The target was the thiosulfate sulfurtransferase GlpE from Coxiella burnetii.

Target sequence: MMYKQISHLEAWELVKKRDIVIADVRDQDSYEEEHIANALHLSMAKLQEYSEKADKEKPVLVYCYHGISSQSVAQHLVEQGFKEVYSLIGGFETWKAHHPTSDANKN

Starting nanobody binder, numbered sequentially along the chain: EVQLVESGGGLVQPGRSLTLSCAASGFTFSDYDMGWYRQAPGKQRELVAAIGRFAAIYADSVKGRFTISRDNAKNSIYLQMNSLRPEDTALYYCAANRFGGKTMYWGQGTQVTVSS

The two are predicted to dock like this:
Amino acid sequence: MMYKQISHLEAWELVKKRDIVIADVRDQDSYEEEHIANALHLSMAKLQEYSEKADKEKPVLVYCYHGISSQSVAQHLVEQGFKEVYSLIGGFETWKAHHPTSDANKN
Amino acid sequence: EVQLVESGGGLVQPGRSLTLSCAASGFTFSDYDMGWYRQAPGKQRELVAAIGRFAAIYADSVKGRFTISRDNAKNSIYLQMNSLRPEDTALYYCAANRFGGKTMYWGQGTQVTVSS
Repeated sequence: MMYKQISHLEAWELVKKRDIVIADVRDQDSYEEEHIANALHLSMAKLQEYSEKADKEKPVLVYCYHGISSQSVAQHLVEQGFKEVYSLIGGFETWKAHHPTSDANKN
Repeated sequence: EVQLVESGGGLVQPGRSLTLSCAASGFTFSDYDMGWYRQAPGKQRELVAAIGRFAAIYADSVKGRFTISRDNAKNSIYLQMNSLRPEDTALYYCAANRFGGKTMYWGQGTQVTVSS
């Protein structure tokens, strides 16, 4: 069972074309300041609840700041039975250099 | 003050093994994802292996040869490097990042040289 690493270009197409969960595993303040549009903030505590209760058939794109921690989280979700899990190469740092973002005040 | 101190590098022949160690201080160790990166001359720094609360991950070039491990009681991580090849020659860095955090902390690096 393996997660898949995808580039920011692949991720952009994925989020536009598929109904997926975008999971931001960064700190609350970072999420509130700026995040991928429609991202769900999954802190450590929320991540555990999500892994237990979420629809495991629905695709998930996990991201962090740099694209490293998100790989460990993605592998964990696969081990918990999630069927289609991606980790964003380069994390939010790469995404924000190429694509639009949202913040908590602007939706 | 965050400190990461690598040790265990050296000159070894191809096919031999080394164990790198990284001792960490200045933070709550269990809250951090830890990793080993390497940089050869003229190349970009690349991830070798990382370990956090959830799972260990590895670069494809080292899978099956390298193993990362973590000892929370000693605030340390290790990299067991088996079947070393000349292309593993690099400066190896310990890195730390609090889960969910932005900042990457780096050690000074320990040199690994694989040569006849």

All structures and binding outcomes described here were computed predictions, and none was measured experimentally.

## Variant 1

Gly100 to Lys altered the binder's CDR3, where the glycine formed a backbone-to-backbone hydrogen bond with target Asp27. The variant scored far below the starting design, which remained the reference. It could not be placed confidently on the target, perhaps because so close an approach of the backbones left no room for a long side chain.

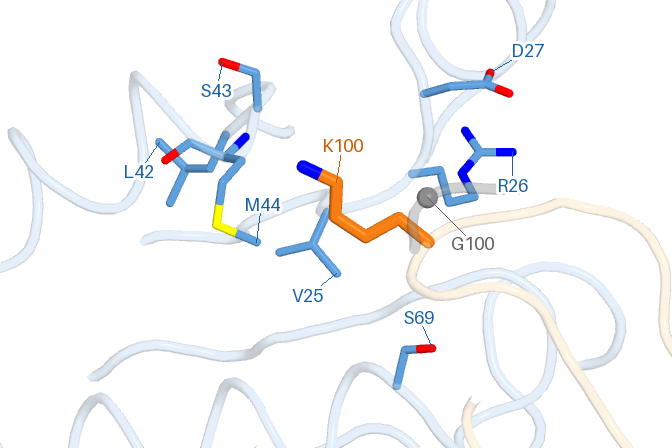
Gly100 to Lys near target Val25, Arg26, Asp27 and Met44, with the old residue gray, the new one orange and target residues blue. Only one of the repeated predictions is pictured each time, with dashes for its possible hydrogen bonds; the text follows the consensus of the predictions, so the two can differ.

## Variant 2

In CDR1, Asp33 to Asn replaced a residue hydrogen-bonded to target Ser69. The variant ranked about level with the reference and was not kept. Asparagine made the same bond, suggesting that this contact did not need a negative charge.

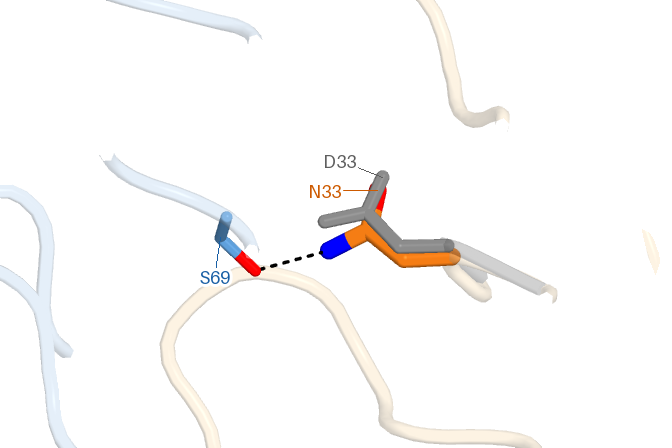
Asp33 to Asn beside target Ser69.

## Variant 3

Ser30 to Thr in CDR1, Arg53 to Pro in CDR2 and Arg98 to Lys in CDR3 were made together. Ser30 had no consistent contact, Arg53 lay against target Met44, and Arg98 formed a salt bridge with target Asp27. The combination ranked better and became the reference.

Thr30 stayed uninvolved, Pro53 kept the methionine contact, and Lys98 lost the salt bridge, only grazing target Ser69. Binder Asp33 and Ile57 gained packing against target Ser69 and Tyr3, respectively. The Gly100 backbone bond moved from target Asp27 to Tyr65, and framework Leu47 left target Ile68. Proline may have stiffened CDR2 favorably, but no replacement could be credited individually.

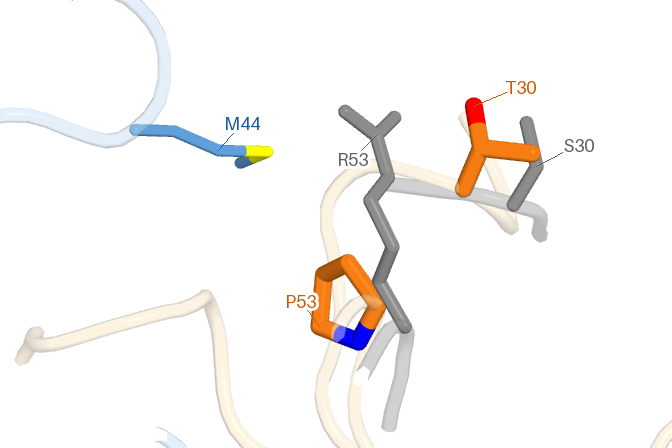
Arg53 to Pro and Ser30 to Thr, with target Met44.

## Variant 4

Pro53 to Phe, Ala55 to Glu and Ala56 to Asp all fell in CDR2. Pro53 touched target Met44, Ala55 rested on target Gln75 and bonded through its backbone to target Ser72, and Ala56 brushed the same glutamine. The set was predicted to diminish binding greatly. No reliable complex emerged, and the added bulk, the negative charges or the loss of proline could each have contributed.

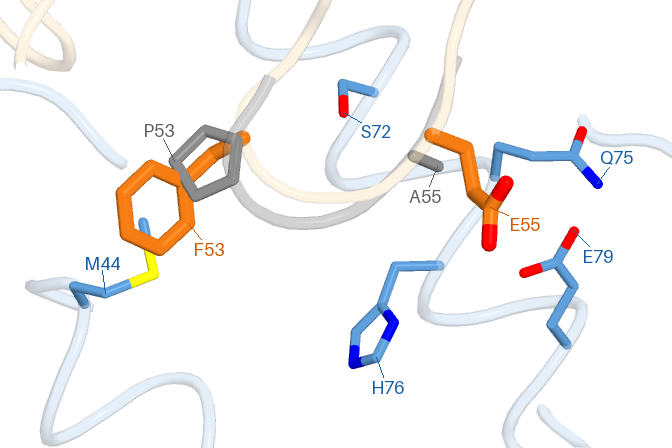
Ala55 to Glu and Pro53 to Phe, with target Met44, Ser72, Gln75, His76 and Glu79.

## Variant 5

Lys102 to Leu changed a CDR3 residue that lay against target Tyr65 and made a backbone hydrogen bond to target His66. It was expected neither to help nor to hurt, and the reference stood. Leucine packed against both residues amid small contact gains and losses elsewhere, so a nonpolar chain appeared sufficient here.

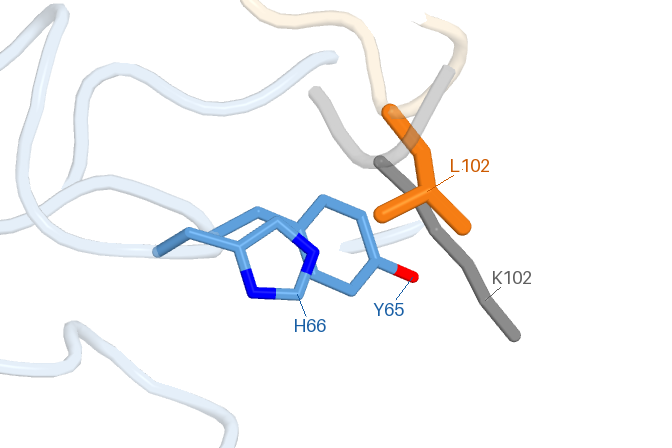
Lys102 to Leu beside target Tyr65 and His66.

## Variant 6

Lys102 to Arg revisited the binder's contact with target Tyr65 and His66. This variant scored about the same as the reference, and lysine was retained. Arginine preserved those contacts and added a salt bridge to target Glu93, but it also approached the like-charged target Lys96, which may have cancelled the benefit.

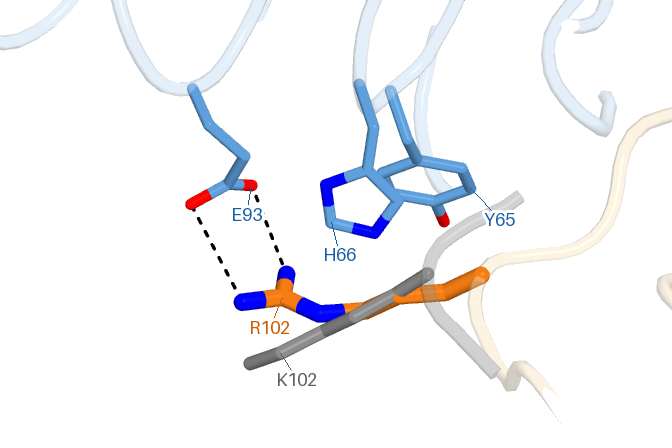
Lys102 to Arg with target Tyr65, His66 and Glu93.

## Variant 7

Ala55 to Gln lengthened the CDR2 residue that touched target Gln75 and bonded through its backbone to target Ser72. The variant ranked worse than the reference. Glutamine kept the packing and reached target Glu79 with a hydrogen bond, but the backbone bond disappeared, and binder Pro53 and Phe54 lost target Met44 and Leu47, respectively. The longer side chain probably disturbed the loop's seating on the helical surface.

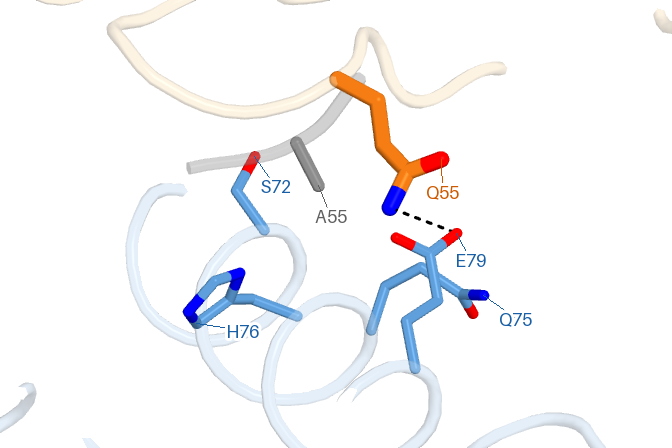
Ala55 to Gln among target Ser72, Gln75, His76 and Glu79.

## Variant 8

Asn97 to Gln extended a CDR3 residue in marginal contact with target His66, Ile68 and Ser69. The variant scored slightly above the reference and took its place. Gln97 hydrogen-bonded to target Ser69, plausibly through the reach of its extra methylene. Binder Leu47 regained target Ile68, Gly100 recovered its bond to target Asp27, and Ala55 met target His76, although binder Asp33 and Phe99 lost some packing.

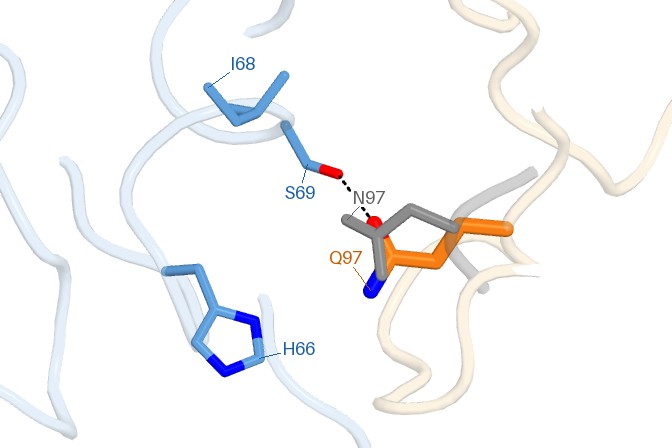
Asn97 to Gln near target His66, Ile68 and Ser69.

## Variant 9

Asp33 to Asn, Ala55 to Ile and Lys98 to Glu spanned the three CDRs. Asp33 bonded to target Ser69, Ala55 engaged target Ser72, Gln75 and His76, and Lys98 had no lasting partner. Together they were expected to hurt severely. The binding geometry was too uncertain to assign contacts, leaving bulk at position 55 and charge reversal at 98 as possible causes.

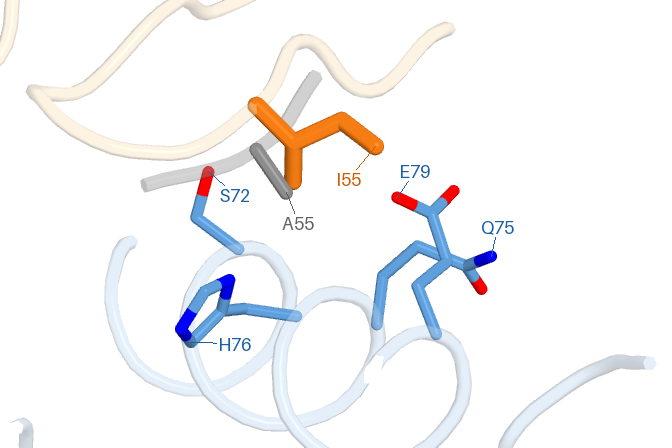
Ala55 to Ile, one of this variant's replacements, with target Ser72, Gln75, His76 and Glu79.

## Variant 10

Asp33 to Asn was next made alone, again at the CDR1 hydrogen bond to target Ser69. It was predicted to boost binding, and this variant became the reference. Asn33 only skimmed the serine, while the binder's Gly100 backbone gained a hydrogen bond to target Tyr65. Removing the charge may have let CDR3 settle differently. The same replacement had been neutral in variant 2, so its value apparently depended on the intervening changes.

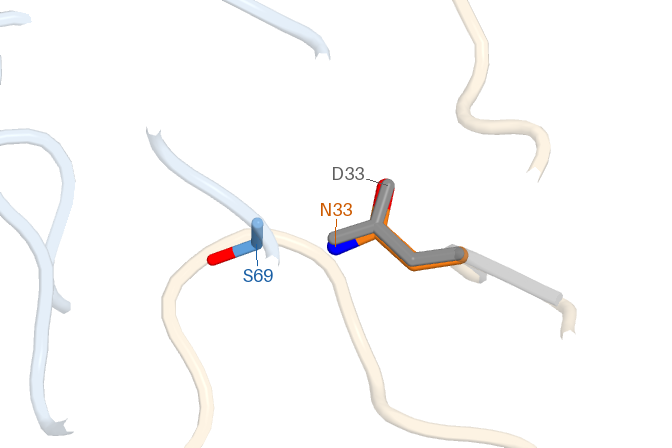
Asp33 to Asn, shown with target Ser69.

## Variant 11

Ile57 to Ser shortened a CDR2 side chain that rested against target Tyr3 and Gln71. The variant scored below the reference. Serine kept the glutamine contact and hydrogen-bonded to target Ser72, but the tyrosine contact was lost, as was binder Ala55's backbone bond to Ser72. The new polar bond seemingly did not compensate for these losses.

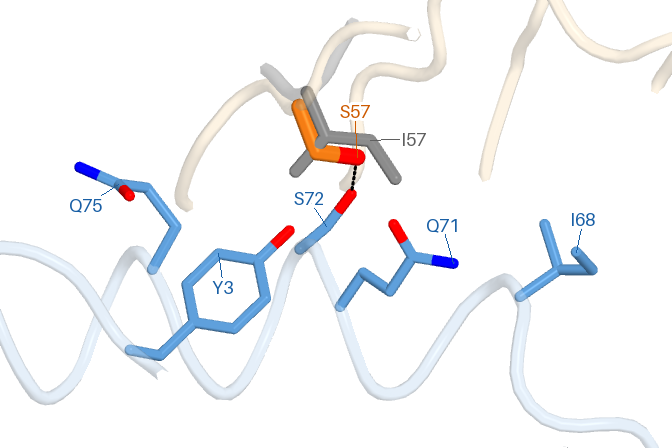
Ile57 to Ser among target Tyr3, Ile68, Gln71, Ser72 and Gln75.

## Variant 12

Phe54 to Ser and Ile57 to Ser in CDR2 accompanied Gly101 to Trp in CDR3. Phe54 sat against target Met44, Leu47 and His76, Ile57 met target Tyr3 and Gln71, and Gly101 grazed target Tyr65. The variant ranked far worse and yielded no dependable bound arrangement. Stripping hydrophobic surface from CDR2 while crowding CDR3 was a plausible cause, though the effects could not be separated.

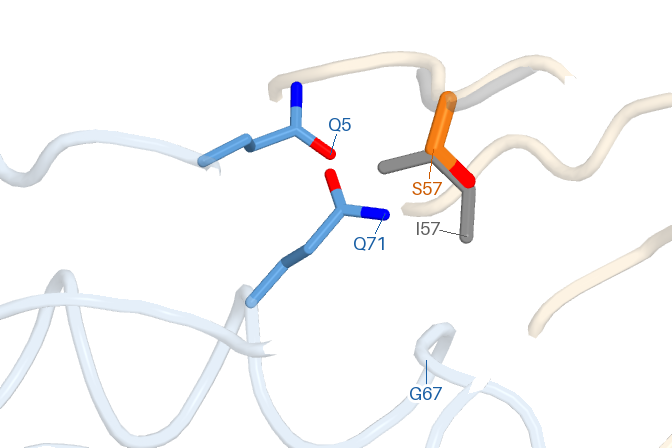
Ile57 to Ser with target Gln5, Gly67 and Gln71, the old binder superimposed on the new pose.

## Variant 13

Ala55 to Ile was made on its own, where CDR2 met target Ser72, Gln75 and His76. A large drop in binding was predicted, and the binder found no well-defined position on the target. A branched side chain probably could not fit where the backbone ran close to the helix. This replacement alone could have accounted for the result of variant 9.

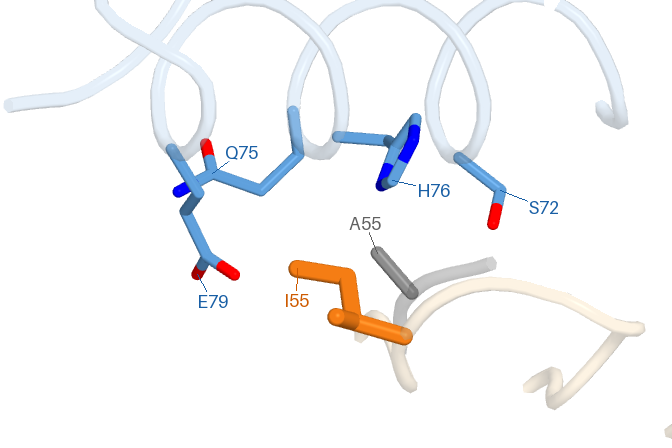
Ala55 to Ile beside target Ser72, Gln75, His76 and Glu79.

## Variant 14

Gly101 to Phe put an aromatic ring at a CDR3 position in light contact with target Tyr65. The variant scored far below the reference. The ring lay against target Asp27, a poor partner for a nonpolar group, while binder Phe99 lost target Leu47 and Gly100 lost its bond to target Tyr65. Binder Lys102 gained a salt bridge to target Glu93, but disturbance of the loop presumably outweighed such additions.

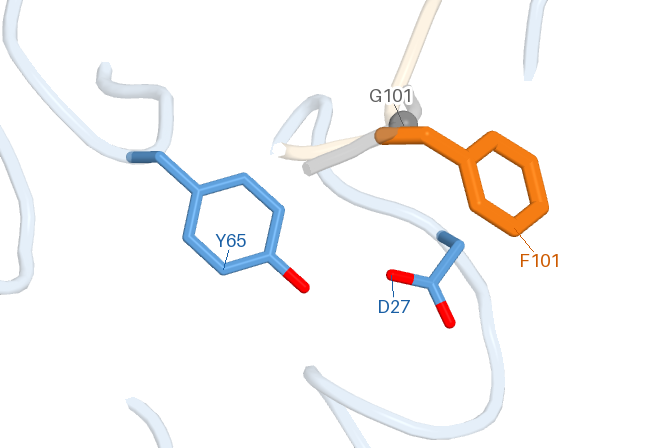
Gly101 to Phe with target Asp27 and Tyr65.

## Variant 15

Gly52 to Leu and Ala55 to Ile in CDR2 were combined with Lys98 to Arg in CDR3. Gly52 brushed target Ser72, Ala55 engaged target Ser72, Gln75 and His76, and Lys98 lacked a stable contact. The combination ranked worse than the reference.

The binder shifted, bringing Leu52 against target Ile68 and Ser72, and Ile55 against target Tyr3, Ser72 and Gln75, while Arg98 formed a salt bridge with target Asp27. Binder Leu47, Pro53 and Phe54 lost target Ile68, Met44 and Leu47, respectively. The shift may have made room for isoleucine at the cost of established packing.

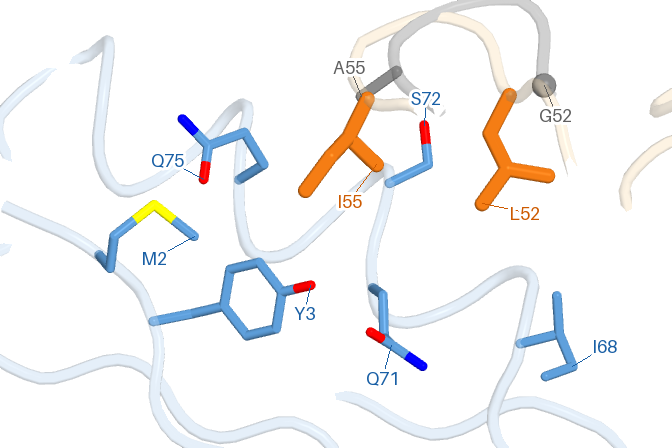
Ala55 to Ile and Gly52 to Leu near target Tyr3, Ile68, Ser72 and Gln75, with the old binder overlaid on the new pose.

## Variant 16

Ala56 to Ser in CDR2 came with Gln97 to Asn and Phe99 to Tyr in CDR3. In the reference, Ala56 and Gln97 only lightly touched target Gln75 and Ser69, respectively, whereas Phe99 nestled against target Met44, Leu47 and Val73. The set was expected to hurt binding.

The light contacts persisted. Tyr99 hydrogen-bonded to the backbone of target Leu42 and exchanged target Leu47 and Val73 for Val25 and Ser43, and binder Ala55 lost its backbone bond. The hydroxyl may have drawn the ring away from the hydrophobic patch, although it was not tested alone.

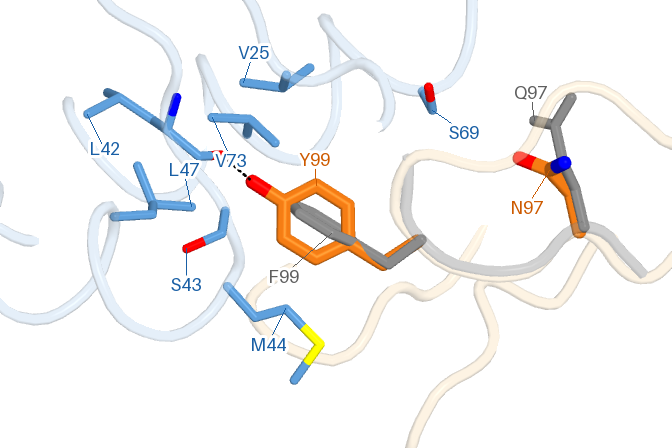
Phe99 to Tyr and Gln97 to Asn with target Val25, Leu42, Met44, Leu47, Ser69 and Val73.

## Variant 17

Ala55 to Ile in CDR2 joined Gln97 to Asn and Lys102 to Arg in CDR3. Ala55 met target Ser72, Gln75 and His76, Gln97 grazed target Ser69, and Lys102 leaned on target Tyr65. The variant ranked far worse, with no trustworthy model of the complex. Ile55 was the likeliest cause, having produced the same result alone.

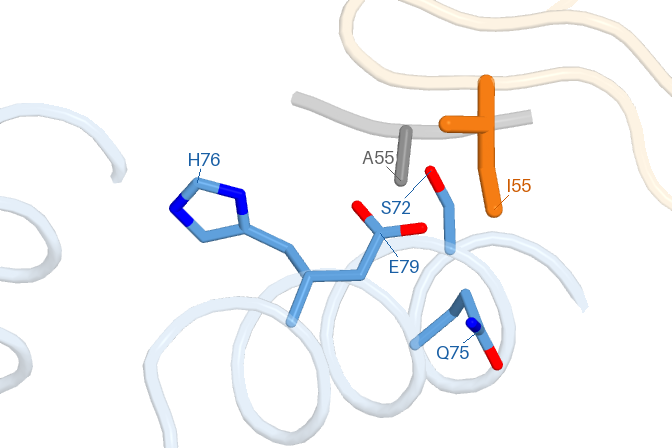
Ala55 to Ile in this variant, near target Ser72, Gln75, His76 and Glu79.

## Final design

Variant 10 was the best overall, carrying Ser30 to Thr, Asp33 to Asn, Arg53 to Pro, Asn97 to Gln and Arg98 to Lys. It ranked far better than the starting design, and its interface was predicted with moderate confidence.

Final sequence: EVQLVESGGGLVQPGRSLTLSCAASGFTFTDYNMGWYRQAPGKQRELVAAIGPFAAIYADSVKGRFTISRDNAKNSIYLQMNSLRPEDTALYYCAAQKFGGKTMYWGQGTQVTVSS

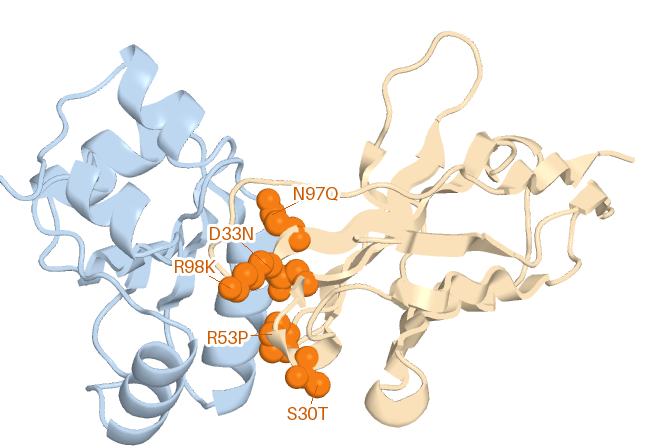
The final complex, with the target pale blue, the binder pale orange and side chains that differ from the start as orange spheres.

The predictions favored a binder with nonpolar rings at Phe54 and Phe99, together covering target Met44, Leu47, Val73 and His76. Pro53 added to this patch, while hydrophobic Ile57 met target Tyr3 and Gln71 and framework Leu47 met target Ile68. Small residues were preferred where the binder's backbone came close: Ala55 at target Ser72, and Gly100 and Gly101 by target Asp27 and Tyr65. Near target Ser69, the neutral amides Asn33 and Gln97 were favored, the first depending on context and the second only slightly. Binder position 102 accepted lysine, leucine or arginine against target Tyr65, and a salt bridge from position 98 was dispensable.

The predictions disfavored enlarging binder positions 55, 100 or 101, trading Ile57 for a small polar residue and, less certainly, making 54 or 99 more polar. New hydrogen bonds or salt bridges generally brought no predicted gain when they came at the expense of existing hydrophobic packing and backbone bonds.